# Tuning a minibinder against the DENND5A PLAT domain

The target was the PLAT domain of rat DENN domain-containing protein 5A.

Target sequence: IPYHILIVPSKKLGGSMFTANPWICISGELGETQILQIPRNVLEMTFECQNLGKLTTVQIGHDNSGLYAKWLVEYVMVRNEITGHTYKFPCGRWLGKGMDDGSLERVLV

Starting binder sequence: SESDAALQEHFGFLAKVAEDMEPEEQISIMQEIEEAYARYKGDARRFRRVLRRIRRRVRRIVRRNRREARRRNQ

This is the structural model for those sequences.
């Protein structure tokens, strides 16, 4: 089943100045994905995996690489391309050392 | 280090003006900073000089973009 992922960052400093390499893992009632690498300057991808069922969480993070590894994510959108079901996972938090709780990753519900 | 401190100060400046830069401009500026850091991080005096040059370029970009935005809103 093809799924489409879109990560929407803040337009502020967390946009195109973010230097690290983001990753994402999507979980549903029937299973979860492996960790998926997403190009930081695109923040969008389509991938195929088994049917995940109703999506439950998204885990998002980065590898803390580069000179500005600070990332403010507004939300993540995931669409099941077969059914058209679209899920929105709000974030609204910084991912970076010295930002918010200092975490480089976060589970979104 | 003095170069790391200069970099943090520079990012403080960039945070204030980031919304007035287009994505391609942000990418270009970050590439310049990374190249300068790789080349000059052991020479804080030279690194600060390069950062001042980059800051001047950023200020020109921001002023131009703000002027164009005001023109579109008239």
């Amino acid at each position: 089943i093809p799924y489409h992922i879109l990560i929407v960052p803040s337009k502020k400093l967390g946009g195109s100045m973010f230097t690290a390499n983001p990753w994402i893992c999507i979980s549903g009632e029937l299973g979860e994905t492996q960790i998926l690498q997403i190009p930081r300057n695109v923040l969008e991808m389509t991938f195929e995996c088994q049917n995940l069922g109703k999506l439950t969480t998204v885990q998002i993070g980065h590898d803390n690489s580069g000179l500005y590894a600070k990332w403010l994510v507004e939300y993540v959108m995931v669409r099941n391309e077969i059914t058209g079901h679209t899920y929105k996972f709000p974030c609204g938090r910084w991912l970076g050392k010295g930002m918010d709780d200092g975490s480089l990753e976060r589970v979104l519900v | 280090s003095e170069s790391d401190a200069a970099l943090q100060e520079h990012f403080g400046f960039l945070a204030k003006v980031a919304e007035d830069m287009e994505p391609e401009e942000q990418i270009s500026i970050m590439q310049e900073i990374e190249e300068a850091y790789a080349r000059y991080k052991g020479d804080a005096r030279r690194f600060r000089r390069v950062l001042r040059r980059i800051r001047r370029r950023v200020r020109r970009i921001v002023r131009r973009n703000r002027r164009e935005a005001r023109r579109r809103n008239q």

All structures and binding effects described here were predicted by computation, and none was measured.

## Helices 1 and 2 around target S16 and Y68

The first variant, P23F, replaced a proline in the binder's helix 2 that only grazed target S16. It was predicted to bind worse than the starting design, which remained the running best. No reliable pose emerged, so the contacts offered no explanation.

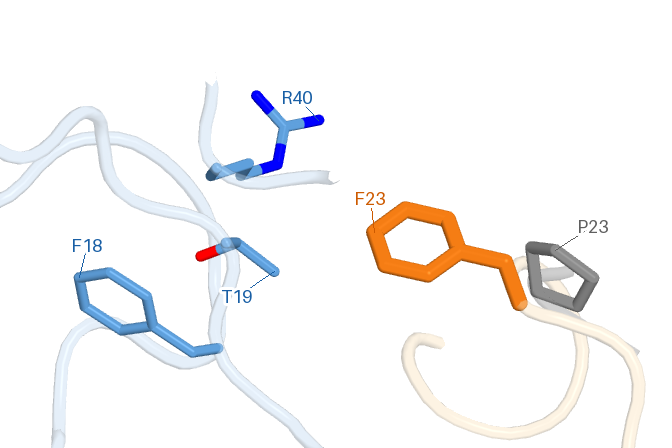
P23F with target F18, T19 and R40, the old binder laid onto the new pose; the old side chain is gray, the new one orange and target residues blue. Throughout, dashed lines are the polar contacts of just the one model drawn; the description keeps to bonds found in a majority of the models.

In helix 1, A15E changed an alanine that lightly brushed target L13. This variant came out ahead in the prediction and became the running best. E15 packed against target Y68 and hydrogen-bonded to it, while binder M30 also gained contact with Y68. The longer side chain probably helped by reaching a tyrosine that alanine could not.

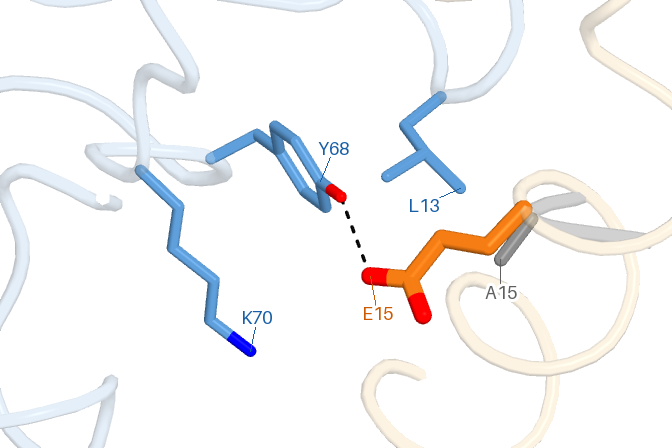
A15E with target L13, Y68 and K70.

Binder Q26 lay against target G14, S16 and M17 and hydrogen-bonded to the S16 backbone. Shortening it with Q26N was computed to be strongly unfavorable, and the change was dropped. The binder could not be placed with confidence. Asparagine keeps the amide but is one methylene shorter, so it may have lacked the reach for this loop.

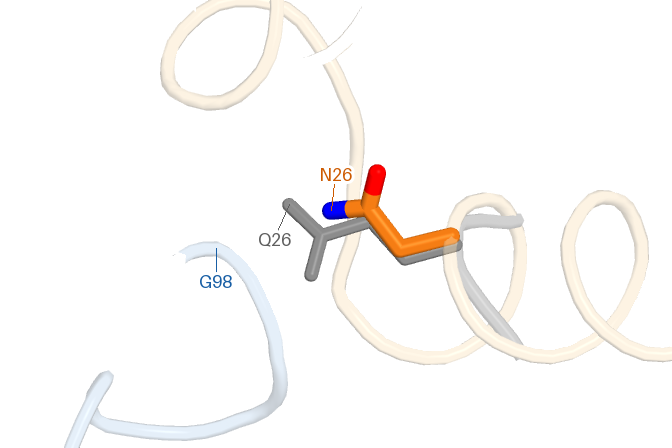
Q26N with target G98, the old binder laid onto the new pose.

Q26L replaced the same glutamine, with its packing and its bond to the target S16 backbone. The variant was superior by the score and was carried forward. L26 gave up the hydrogen bond but still rested on target S16 and M17. Binder E15 gained contact with target M17, and binder E34 bonded to the backbone of target L67. The benefit may have come from these wider adjustments as much as from leucine itself.

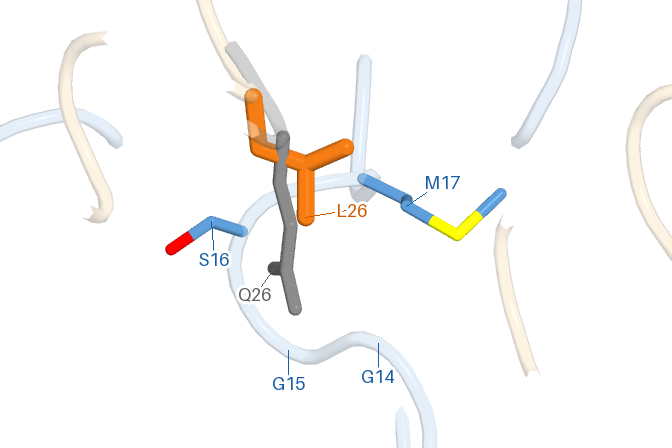
Q26L with target G14, G15, S16 and M17.

## The target's L67 and K12 loops

L7F put an aromatic ring in place of a helix 1 leucine that leaned on target L67. It came out far behind the running best in the prediction, so L7 stayed. There was no trustworthy pose to inspect, though a larger, rigid ring may have fitted poorly where two leucines had met.

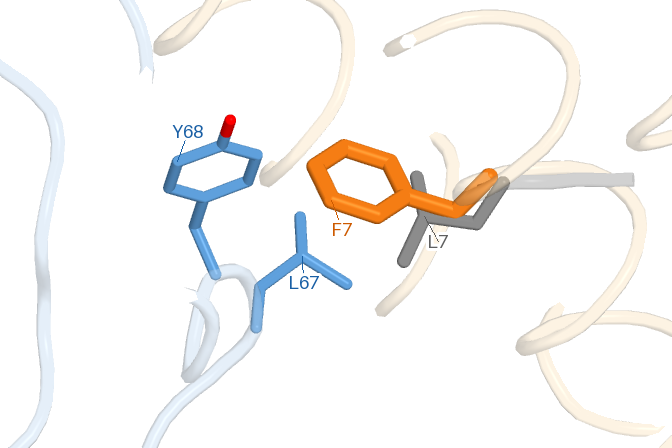
L7F with target L67 and Y68, the old binder laid onto the new pose.

On helix 2, E34 touched target T19 and L67 and hydrogen-bonded to the L67 backbone. The E34I variant was predicted to bind much worse and was set aside. I34 kept only the packing against L67. Binder E19, M21 and P23 formed new interactions around target K11 and K12, but the packing of binder E15, E19 and M30 on target M17, K12 and Y68, respectively, disappeared. Isoleucine has no side-chain group for hydrogen bonding, and losing that anchor probably unsettled the interface.

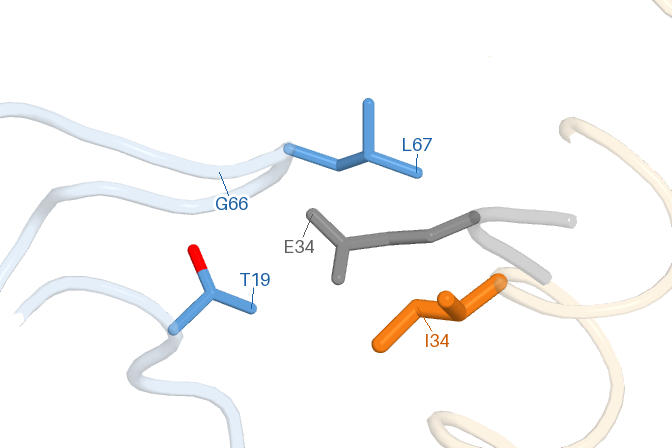
E34I with target T19, G66 and L67.

In the loop between the binder's first two helices, E19W replaced a glutamate that lay against target K12. It was inferior by the score, and E19 was retained. W19 still touched K12, and binder M21 and P23 gained contacts in that target loop. However, binder E15, M30 and E34 lost their packing on target M17, Y68 and T19, respectively. Those losses, and perhaps the removal of a negative charge near lysines, seemed to outweigh the gains.

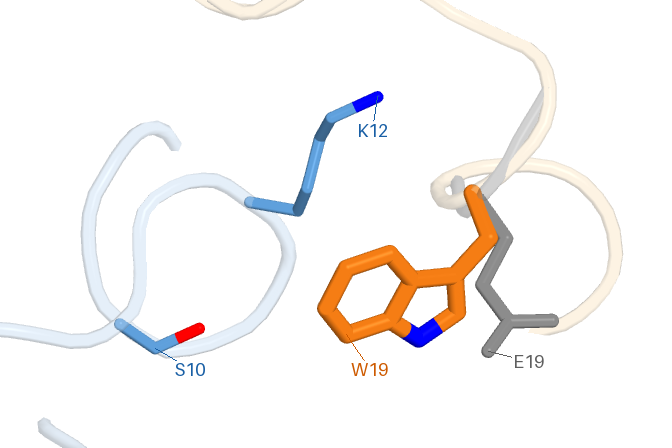
E19W with target S10 and K12, the old binder laid onto the new pose.

I33L moved the branch point of a helix 2 side chain that had only marginal contact with target L67. The prediction put it about level with the running best, and it was not adopted. L33 was just as peripheral, which suggested that the choice between these isomers mattered little here.

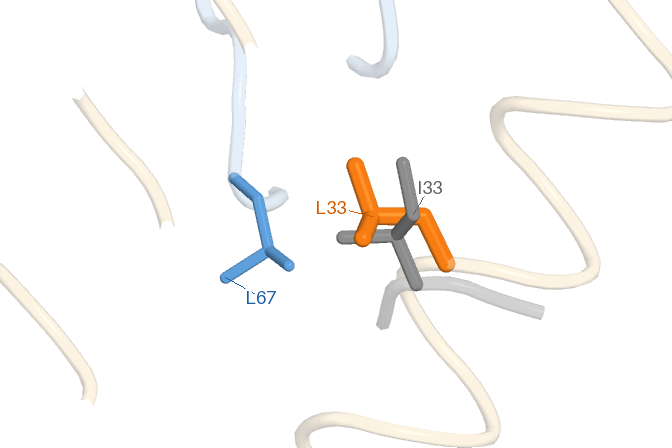
I33L with target L67.

## The starts of the helices and the target's N41 loop

The next variant combined P23F and I27Q. Binder P23 had scarcely reached target S16, while I27 had packed against target N41. The pair was computed to be favorable and became the running best. F23 contacted target P9, S16, N41 and L43. Q27 kept the N41 contact and hydrogen-bonded to target R40 and the backbones of S16 and F18. Binder E19 and M21 also engaged target K11, and binder M30 reached target T19.

The broader interface probably helped, but neither change could take the credit alone. P23F had been unfavorable in the starting design, so its effect apparently depended on position 27, the earlier changes, or both.

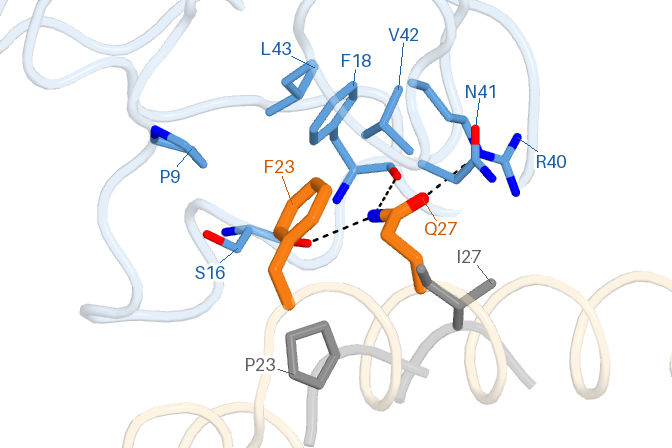
P23F and I27Q with target P9, S16, F18, R40, N41 and L43.

F23D and Q27F then changed both positions together, replacing the ring that touched target P9, S16, N41 and L43 and the amide that bonded to target S16, F18 and R40. This variant was predicted to bind about as well as the running best and was not kept. D23 formed a salt bridge with target K11 and a hydrogen bond to S16, while F27 lay against target S16 and N41. Binder E19 and M21 let go of target K11, and binder M30 of target T19. One set of interactions seemed to have been traded for another of similar worth.

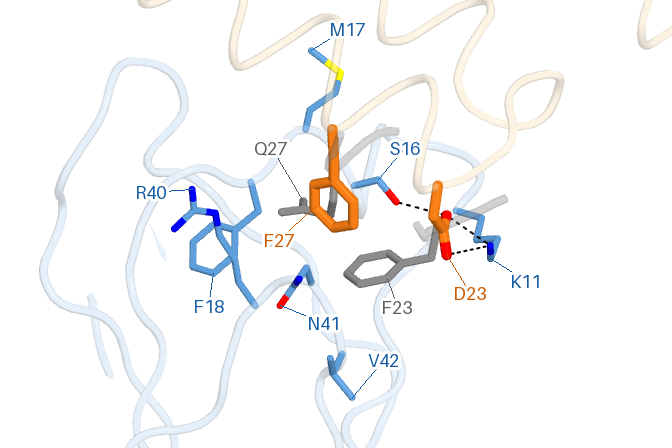
F23D and Q27F with target K11, S16, F18, R40 and N41.

Near the start of helix 1, A5E altered an alanine with no lasting target contact. The change was computed to be roughly neutral, and A5 stayed. E5 found no steady partner either, as might be expected away from the interface. Binder E15 and Q27 lost some contacts, with no evident cost.

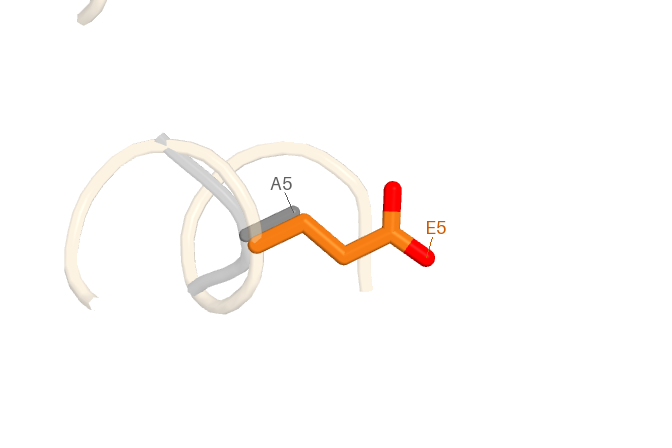
A5E, with no target residue close enough to be drawn.

F23S exchanged the binder ring resting on target P9, S16, N41 and L43 for a small polar side chain. It came out behind in the prediction, leaving F23 in place. S23 hydrogen-bonded to target S16, but the pose shifted. Binder E19 and M21 lost target K11, and binder Q27 now packed against target S16 without bonding to its backbone. Serine probably offered too little, having neither phenylalanine's surface nor aspartate's charge.

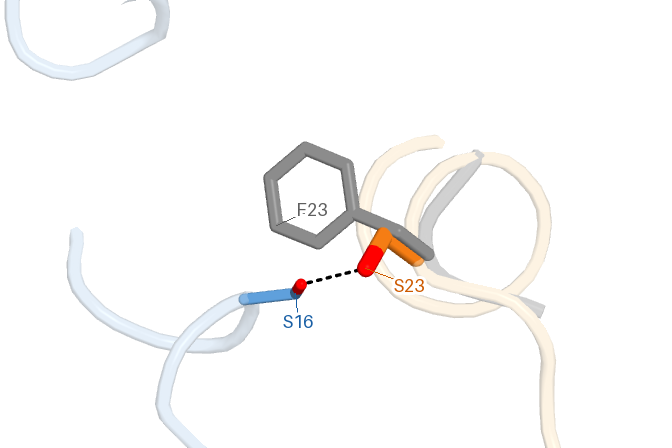
F23S with target S16, the old binder laid onto the new pose.

Q27F was next made alone, replacing the glutamine that touched target N41 and bonded to target S16, F18 and R40. It was slightly superior by the score and became the running best. F27 packed against target R40 and N41, while binder F23 lost contact with target P9 and S16. An aromatic face can lie along arginine and amide side chains, and this packing may have just outweighed the lost hydrogen bonds.

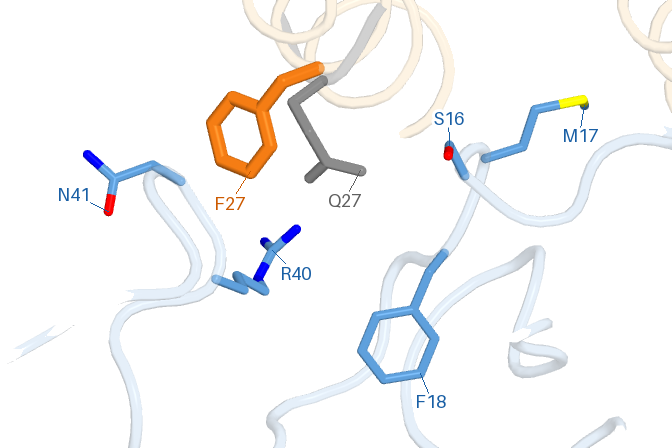
Q27F with target S16, M17, F18, R40 and N41.

## The side chains around target M17

L26Q restored the original glutamine where the binder's leucine sat against target S16 and M17. It came out about even in the prediction, so L26 remained. Q26 touched the same residues, and binder E15 gained contact with target G14. Leucine's earlier advantage therefore appeared to depend on the surrounding sequence.

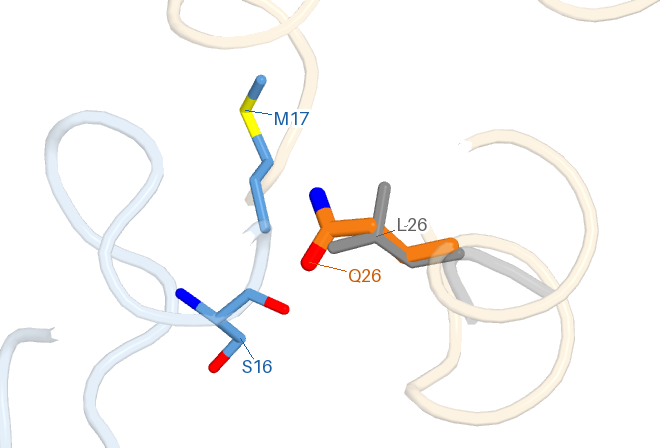
L26Q with target S16 and M17.

Binder M30 spanned target M17, T19 and Y68 from helix 2. With M30V, the design was predicted to bind worse, and methionine was kept. V30 reached only M17. Binder F23 regained target S16, but binder L26 lost it, and binder M21 lost its backbone bond to target K11. Short, branched valine probably could not bridge the target loops as flexible methionine had.

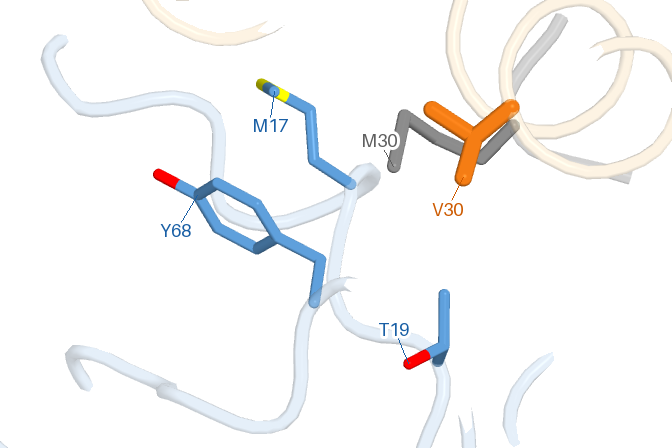
M30V with target M17, T19 and Y68.

E15F replaced the helix 1 glutamate that lay against target M17 and Y68 and hydrogen-bonded to the tyrosine. The change was computed to be highly unfavorable and was discarded. Without a dependable pose, the cause remained uncertain, although phenylalanine could not have made that hydrogen bond and may have crowded the site.

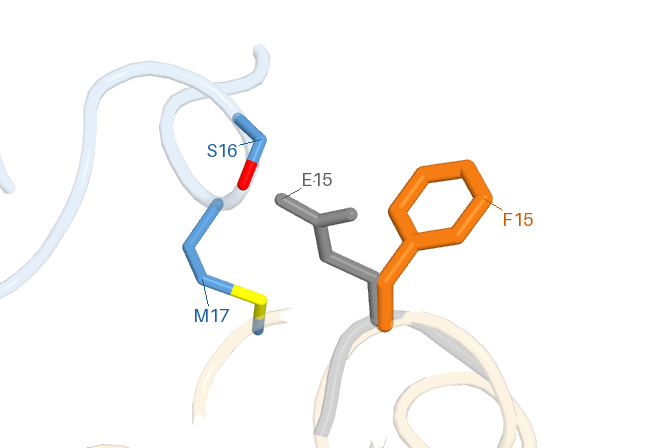
E15F with target S16 and M17, the old binder laid onto the new pose.

## The whole interface

The best design overall carried A15E, P23F, Q26L and I27F. It was predicted to bind far better than the starting design, with moderate confidence in its modelled interface.

Final binder sequence: SESDAALQEHFGFLEKVAEDMEFEELFSIMQEIEEAYARYKGDARRFRRVLRRIRRRVRRIVRRNRREARRRNQ

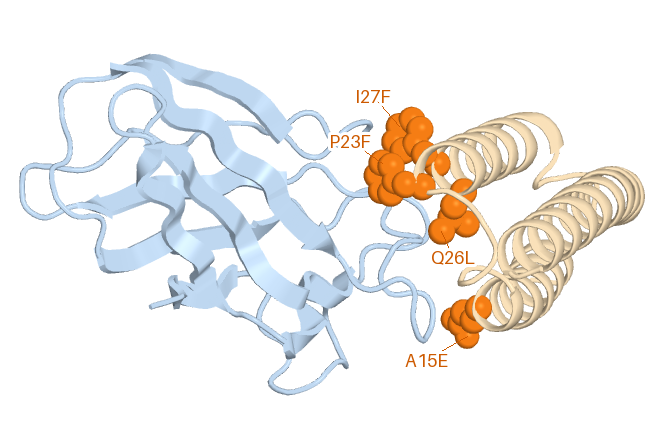
The final complex, with the target pale blue, the binder pale orange and side chains that differ from the start as orange spheres.

The predictions favored a largely hydrophobic binder face over target M17, L67 and Y68. It included leucine at position 7, a long methionine at 30, and leucine or, in the later setting, glutamine at 26. Binder F11, L14 and Y37 also packed there but were never varied. Glutamates were preferred at 15 and 34, where they hydrogen-bonded to target Y68 and the L67 backbone, and at 19, beside the target's lysines.

Against target R40, N41 and L43, the predictions favored phenylalanines at binder positions 23 and 27, though aspartate at 23 or glutamine at 27 did nearly as well, and F23 was favorable only alongside other changes. They disfavored aromatic replacements at 7, 15 and 19, isoleucine at 34, and the shorter side chains of serine at 23, asparagine at 26 and valine at 30.